Much of this site on KaiB-like protein 2, from Legionella, is made of loops, where greasy leucine and isoleucine side chains sit beside glutamates and polar backbone. A binder has to cover the greasy parts without stranding polar groups away from water. Every structure and outcome here is computed, and none comes from an experiment.

Target sequence: MSSAITKTPLTTEKSSSSSPKKEWQFNLFIAGQTPHGVLTLANLKNFCDMYLPNQYNIEVIDLLQYPERAQEEEIIAIPTIVKLEPAPKRYIIGDFSNHDLMLMKLGINLNLNSKQK

Starting minibinder, 87 residues: SAAEGVLTPLDILMEKVGMTQPQAIEQFRKVFATLLRRGGEDPEETRQEVIRSIKQGIAELEAKPDKSKRTLMHIDMLKQTLKVAQQ

Modelled complex:
């Protein structure tokens, strides 16, 4: 009686590296760790925590560390927020402290996500 | 400061990417025109915000009591950039 050489057992390797991509994807372009740059990130985080709780990701790109990104990403001012997702892509230049203006520029409708169900 | 908002990308293009000043300002012109056409929900508001930032930056630099050669160069760069943004 020949031993049957194993069929490959199904061992499910749990992937711990994958997490669901958040609906809102932002890049924040800054230049260095200045007080203004720190405040700008805080303003964006505060806005997103208030209006997009648990629905966003912010990647901070420091143009002093990655200067080629200024040309490649077509950044003409700092700070600049680029909303990559959801489409369409939006560029916002400014101080980000006016939440009503930010909602308008990002196209966020506050009553949209509370649909009757 | 307001000056740094527009000036720093220009400096990066010149000092790190190797553009001349005319080349950096031309890059600003092309990108700004494209972004106004494609990128913002209110392109005229975006134009005015950028213009306001440049004007404030010029005022801040011009208010300095002792102006280095670099500061004078930066004022000139911002004035040229302002002309482009106002077109």
């Amino acid at each position: 009686m020949s031993s049957a050489i194993t069929k490959t057992p199904l061992t499910t390797e749990k992937s711990s590296s994958s997490s669901p991509k958040k609906e809102w994807q932002f890049n924040l372009f800054i230049a260095g760790q200045t007080p203004h740059g720190v405040l700008t990130l805080a303003n964006l985080k505060n806005f997103c925590d208030m209006y997009l709780p648990n629905q966003y990701n912010i990647e901070v790109i420091d143009l002093l560390q990655y200067p080629e990104r200024a040309q490649e990403e077509e950044i003409i001012a700092i700070p600049t927020i680029v909303k990559l997702e959801p489409a369409p892509k939006r560029y916002i230049i400014g101080d980000f402290s006016n939440h009503d203006l930010m909602l308008m520029k990002l196209g966020i409708n506050l009553n949209l996500n509370s649909k009757q169900k | 400061s307001a000056a740094e908002g527009v000036l720093t990308p220009l400096d990066i293009l010149m000092e790190k990417v190797g553009m001349t000043q005319p080349q950096a300002i031309e890059q600003f012109r092309k990108v700004f025109a494209t972004l106004l056409r494609r990128g913002g929900e209110d392109p005229e508001e975006t134009r005015q915000e950028v213009i306001r930032s440049i004007k404030q930056g010029i005022a801040e630099l011009e208010a300095k009591p002792d102006k280095s050669k670099r500061t004078l160069m930066h004022i000139d760069m911002l004035k040229q950039t302002l002309k482009v943004a106002q077109q």

At the start, the binder's first helix lies across the target's loop from Ile76 to Ile78 and a neighboring patch around Pro67. Its second helix meets the target's Glu74, Ile76 and Tyr91. Each trial makes one swap in the template, meaning the best design so far, and is judged against it.

## Trial 1: Met19

Quick sanity check on aspartate in place of the binder's Met19: gain, loss, or wash?

Prediction: Loss. Met19 sits in a loop and grazes the target's Gln71. With aspartate, the binder has no reliable modelled placement, a result that so faint a contact hardly explains. Methionine stays.

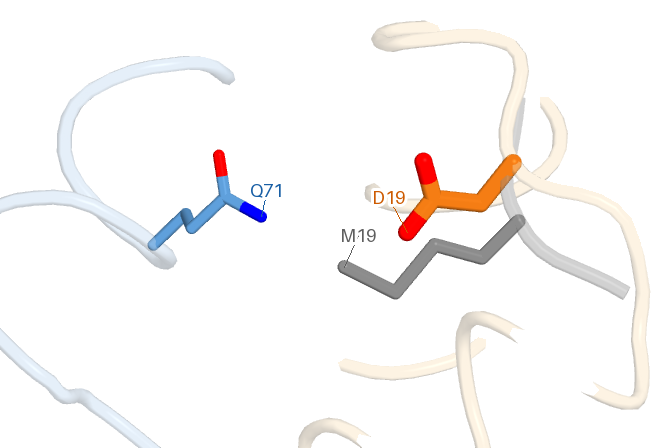
Aspartate (orange) in place of Met19 (gray), with the target's Gln71 in blue. Throughout, dashed lines are the polar contacts of just the one model drawn; some don't hold up in repeat predictions, and the text doesn't count them.

## Trial 2: Lys16

Does isoleucine in place of Lys16 weaken or strengthen the binder's predicted grip?

Prediction: Weakens it greatly. Lys16, on the first helix, rests against the target's Pro67, and the variant cannot be confidently positioned. A rigid, branched side chain may be a poor substitute for a flexible one whose charged tip can reach water. The template keeps lysine.

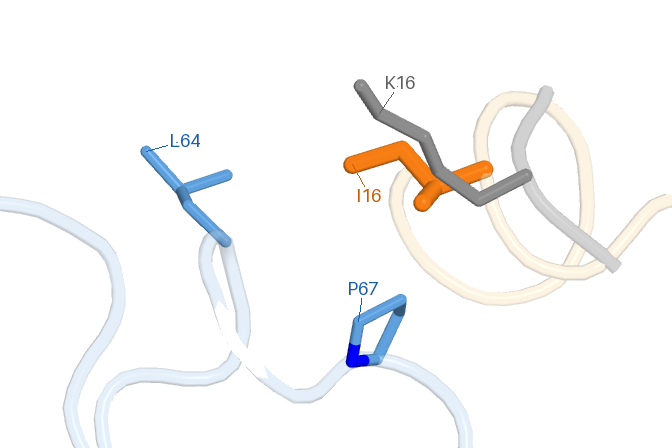
Isoleucine in place of Lys16, with the target's Leu64 and Pro67.

## Trial 3: Pro9

Is valine in place of the binder's Pro9 likely to harm binding?

Prediction: No, likely a large benefit. Proline lies against the target's Ile76, Ala77 and Ile78, and valine extends that coverage to Ile75. The binder's Val17 also settles onto the target's Pro67 and Gln71, and the binder's Gln27 hydrogen-bonds to the target backbone at Ala70. Meanwhile, binder Phe32 leaves target Ile76, and binder Glu49 loses its salt bridge to target Lys105.

Proline lacks the backbone NH that helices use for hydrogen bonding, so replacing it may help the first helix seat itself. Valine enters the template.

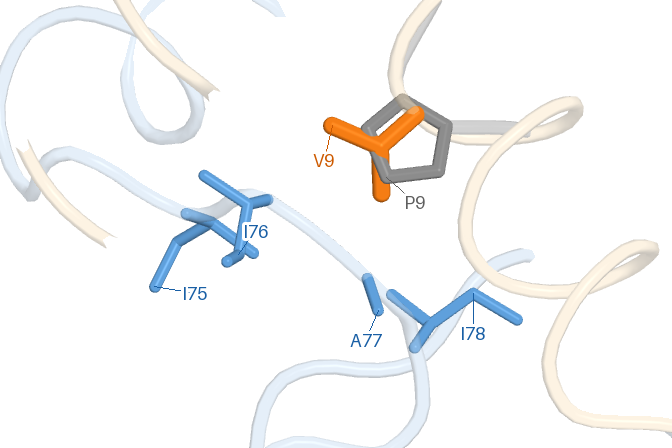
Valine in place of Pro9, with the target's Ile75, Ile76, Ala77 and Ile78.

## Trial 4: Phe28

Asparagine in place of the binder's Phe28: gain, loss, or wash?

Prediction: Loss. Both side chains reach from the second helix to the target's Ile76, and the binder's Phe32 even regains its contact there. A small polar amide probably covers isoleucine less well than an aromatic ring does. Phenylalanine stays.

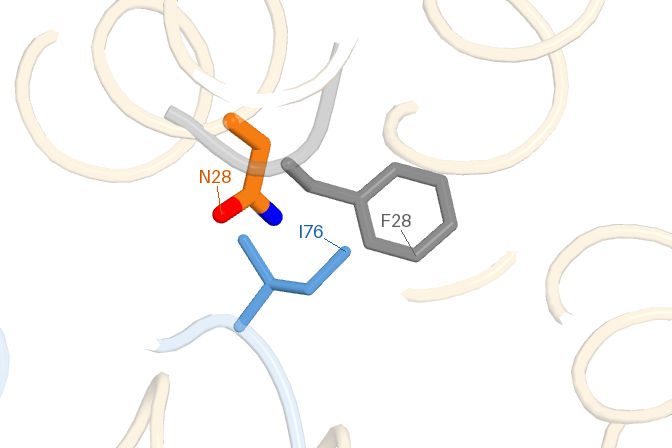
Asparagine in place of Phe28, with the target's Ile76.

## Trial 5: Val6

Would methionine in place of Val6 loosen or tighten the binder's modelled hold?

Prediction: Neither, the hold is essentially unchanged. Val6, early in the first helix, only brushes the target's Ile76 and Ala77. Methionine makes fuller contact with Ala77, but binder Val17 leaves target Gln71. The binder's Gln27 also shifts its hydrogen bonding along the target backbone, from Ala70 and Ile75 to Gln71. These changes may cancel, and the template keeps valine.

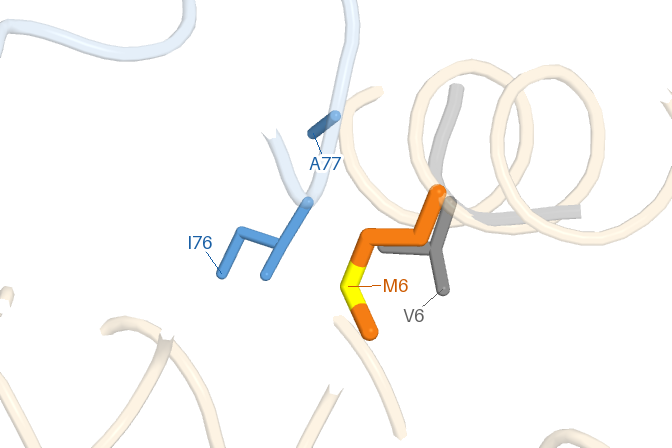
Methionine in place of Val6, with the target's Ile76 and Ala77.

## Trial 6: Leu13

Is valine in place of the binder's Leu13 likely to hurt binding?

Prediction: Yes, likely harmful. Leucine reaches from the first helix to the target's Ala70 and Gln71, whereas valine only skims Ala70. Binder Val17 loses target Gln71, and binder Gln27 loses its hydrogen bonds to the target backbone at Ala70 and Ile75. Valine is still greasy but seems too short, so leucine stays.

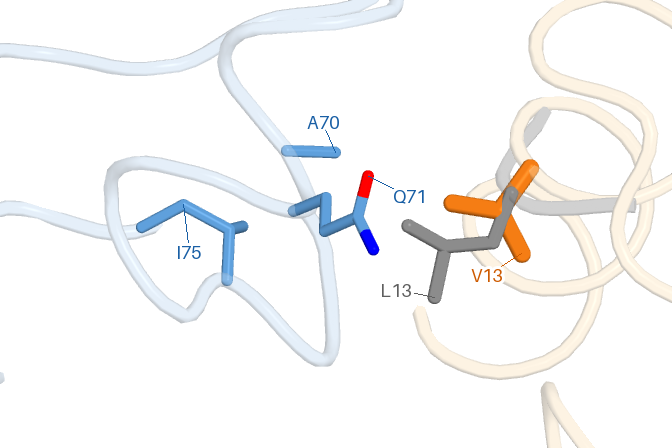
Valine in place of Leu13, with the target's Ala70, Gln71 and Ile75.

## Trial 7: Ile12

A quick check on tyrosine in place of the binder's Ile12: gain, loss, or wash?

Prediction: A large loss. Ile12, on the first helix, nestles among the target's Leu63, Leu64 and Pro67. With tyrosine, no convincing complex emerges. This nonpolar patch may have no room for a large ring tipped with a hydroxyl. The swap is dropped.

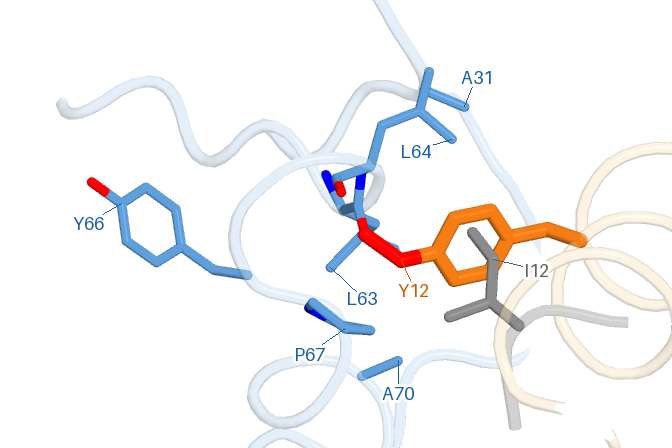
Tyrosine in place of Ile12, with target residues including Leu63, Leu64 and Pro67.

## Trial 8: Thr8

Does valine in place of Thr8 weaken or strengthen the binder's predicted grip?

Prediction: Neither, the grip is about the same. The two side chains have similar shapes, and either one lies against the target's Ile78 from the first helix. Threonine's hydroxyl appears to matter little here. The template is unchanged.

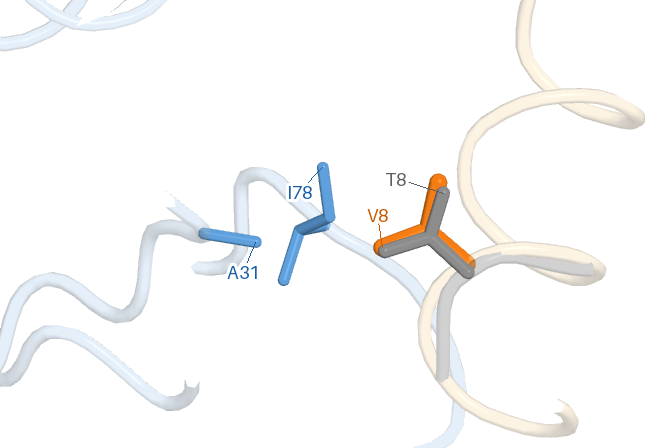
Valine in place of Thr8, with the target's Ala31 and Ile78.

## Trial 9: Val9

Is lysine in place of the binder's Val9 likely to harm binding?

Prediction: No, likely beneficial. Lysine keeps valine's contacts along the target loop from Ile75 to Ile78 and adds hydrogen bonds to the target backbone at Ala70 and Ile75. Its hydrocarbon stem plausibly does valine's job while its amino tip satisfies carbonyl oxygens.

Nearby, the binder's Val31 and Phe32 pick up the target's Ile75 and Ile76, respectively. Binder Gln27 moves its hydrogen bonding from the backbone of target Ala70 and Ile75 to that of Gln71, a residue that binder Val17 now leaves. Lysine joins the template.

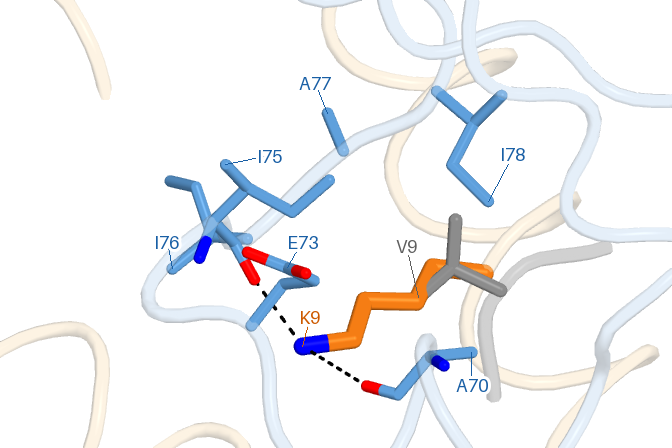
Lysine in place of Val9, with the target's Ala70, Glu73 and Ile75 through Ile78.

## Trial 10: Val50

Leucine in place of the binder's Val50: gain, loss, or wash?

Prediction: Wash. From the third helix, either residue touches the target's Ile76. Leucine's extra carbon finds no new partner on the target, and the template keeps valine.

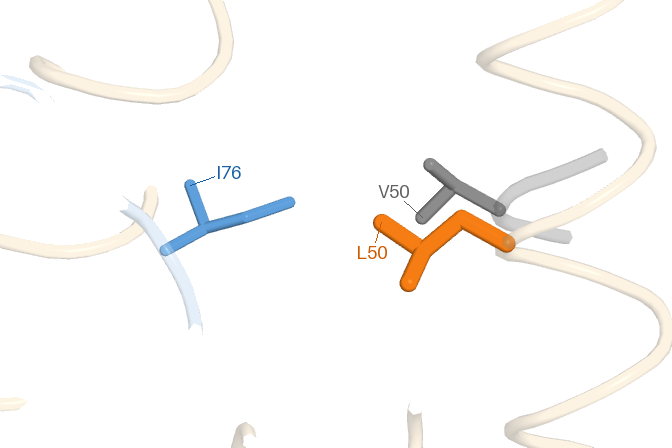
Leucine in place of Val50, with the target's Ile76.

## Trial 11: Leu35

Would phenylalanine in place of Leu35 loosen or tighten the binder's modelled hold?

Prediction: Neither, it hardly changes. Leu35, on the second helix, spans the target's Ile76 and Tyr91, and the ring also reaches Ile93. The binder's Arg38 gains packing and hydrogen bonds with target Tyr91, while binder Val50 loses target Ile76. The added contacts bring no clear advantage, so leucine stays.

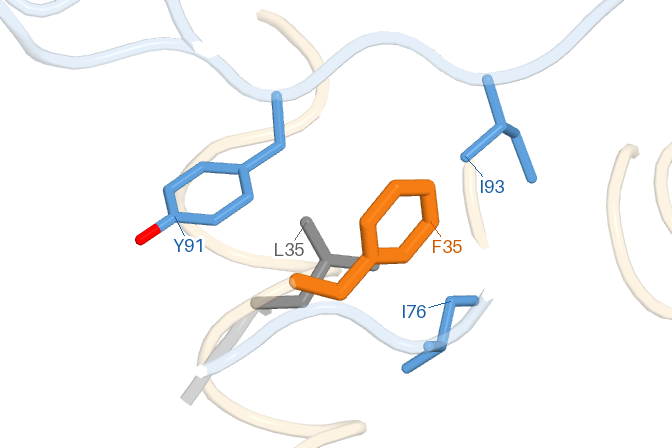
Phenylalanine in place of Leu35, with the target's Ile76, Tyr91 and Ile93.

## Trial 12: Leu35 again

Is arginine in place of the binder's Leu35 likely to hurt binding?

Prediction: No, likely neutral. Arginine gives up the target's Ile76 but still lies against Tyr91. Its long stem may partly stand in for leucine, and other binder residues continue to cover Ile76. The template again keeps leucine.

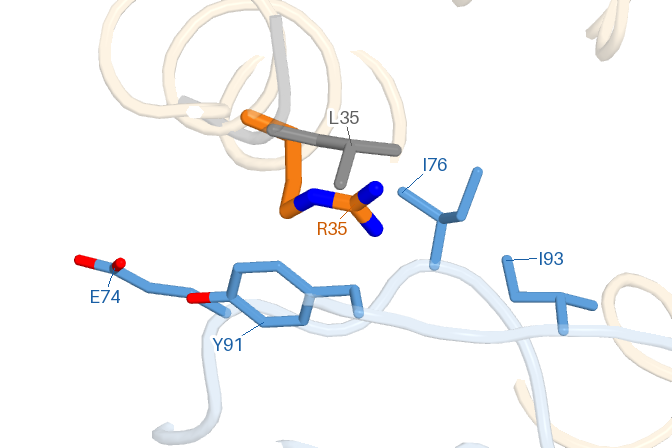
Arginine in place of Leu35, with the target's Glu74, Ile76, Tyr91 and Ile93.

## Trial 13: Val31

Quick sanity check on glycine in place of the binder's Val31: gain, loss, or wash?

Prediction: Gain. Valine, on the second helix, presses on the target's Glu74, Ile75 and Ile76, which glycine scarcely meets. The binder's Lys9 now leans on target Ala70 instead of Ile76 and adds a hydrogen bond to the target backbone at Glu73. Binder Val17 returns to target Gln71, although binder Gln27 loses its hydrogen bond there, and a salt bridge from binder Glu49 to target Lys105 is lost.

Glycine usually costs a helix some stability, but here the vacated space may let the target loop settle around the lysine. Glycine enters the template.

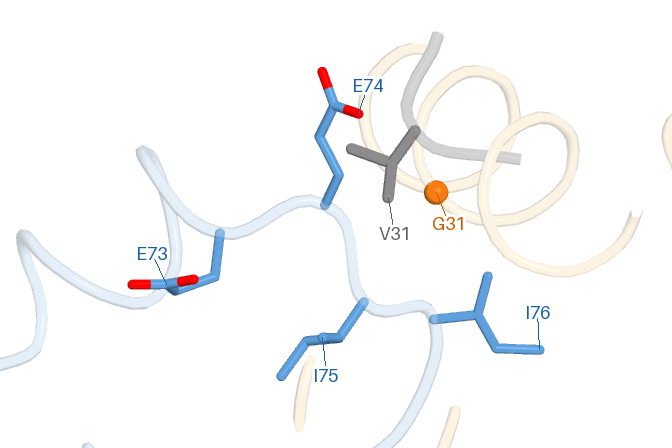
Glycine in place of Val31, with the target's Glu73, Glu74, Ile75 and Ile76.

## Trial 14: Gln27

Does glycine in place of Gln27 weaken or strengthen the binder's predicted grip?

Prediction: Neither, the grip is essentially unchanged. In this template, the second helix's Gln27 only grazes the target's Ala70 and Gln71. Glycine makes no consistent contact, but there is apparently little to lose. Glutamine stays.

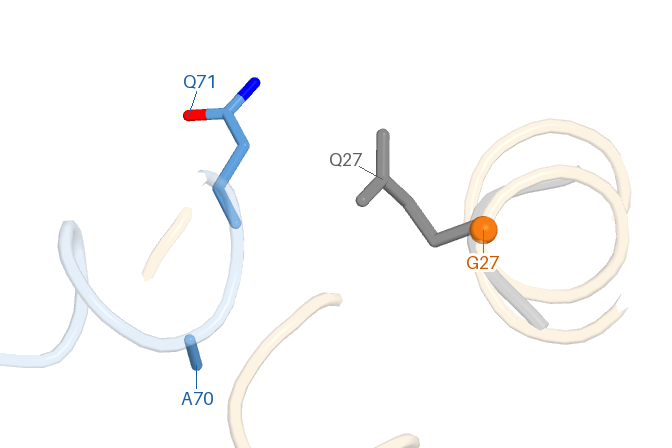
Glycine in place of Gln27, with the target's Ala70 and Gln71.

## Trial 15: Phe28 again

Is tyrosine in place of the binder's Phe28 likely to harm binding?

Prediction: No, likely neutral. Either ring rests on the target's Ile76. Set beside the loss with asparagine, this suggests that the ring's broad surface matters and an added hydroxyl is tolerated. The template keeps phenylalanine.

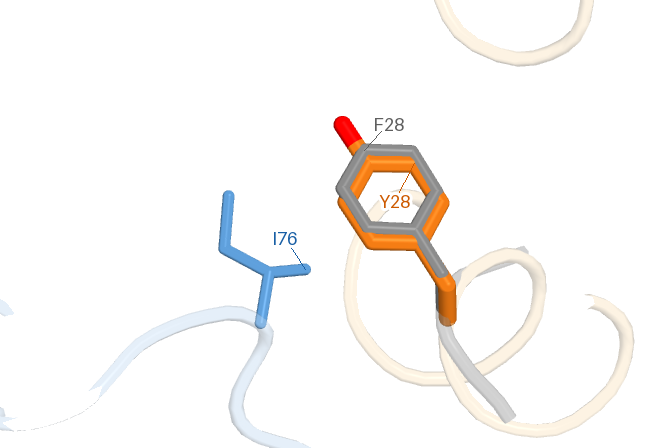
Tyrosine in place of Phe28, with the target's Ile76.

## Trial 16: Leu13 again

Proline in place of the binder's Leu13: gain, loss, or wash?

Prediction: A large loss. Leucine covers the target's Ala70 and Gln71, while the proline variant has no dependable placement. Like valine, proline is short, and it probably also distorts the first helix. Leucine stays.

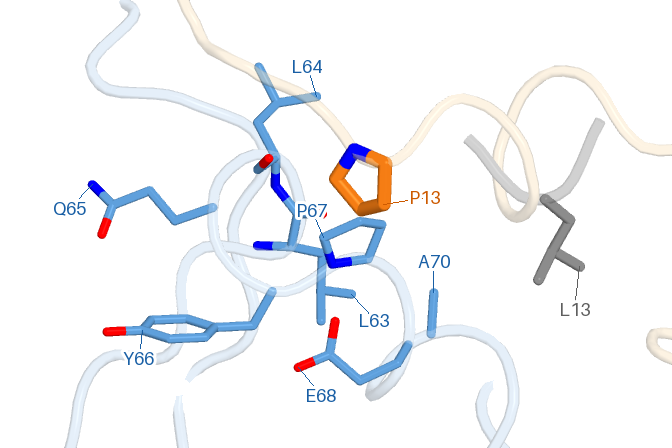
Proline in place of Leu13, laid onto the earlier design's pose, with the target's Leu63 through Glu68 and Ala70.

## What the target wants

The best design overall carries lysine in place of Pro9 and glycine in place of Val31. It ranks far above the start, and its interface is predicted with confidence.

Final sequence: SAAEGVLTKLDILMEKVGMTQPQAIEQFRKGFATLLRRGGEDPEETRQEVIRSIKQGIAELEAKPDKSKRTLMHIDMLKQTLKVAQQ

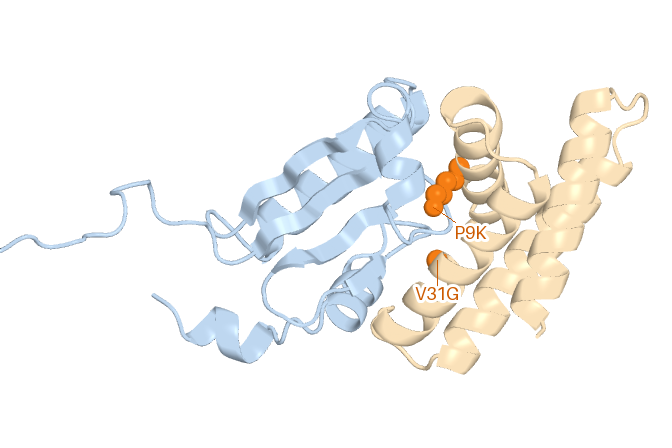
The final complex, with the target pale blue, the binder pale orange and side chains that differ from the start as orange spheres.

The predictions favor an intact first helix carrying much of the interface. At binder position 9, valine does far better than proline, and lysine better still, combining nonpolar contact with hydrogen bonds to the target backbone at Ala70, Glu73 and Ile75. Further along, they favor the binder's aliphatic Ile12 against the target's Leu63, Leu64 and Pro67, the reach of Leu13 toward target Ala70 and Gln71, and flexible Lys16 beside target Pro67. The binder's Gly5 makes a backbone hydrogen bond with target Ile78, though no swap tests it.

On the second helix, the predictions favor an aromatic ring at position 28 over the target's Ile76, and glycine over valine at 31. Binder positions 6, 8, 27, 35 and 50 tolerate the swaps tried without clear gain. The binder changes they disfavor are proline at 9 or 13, a bulky tyrosine at 12, a shorter valine at 13, isoleucine at 16, aspartate at 19 and a small polar asparagine at 28.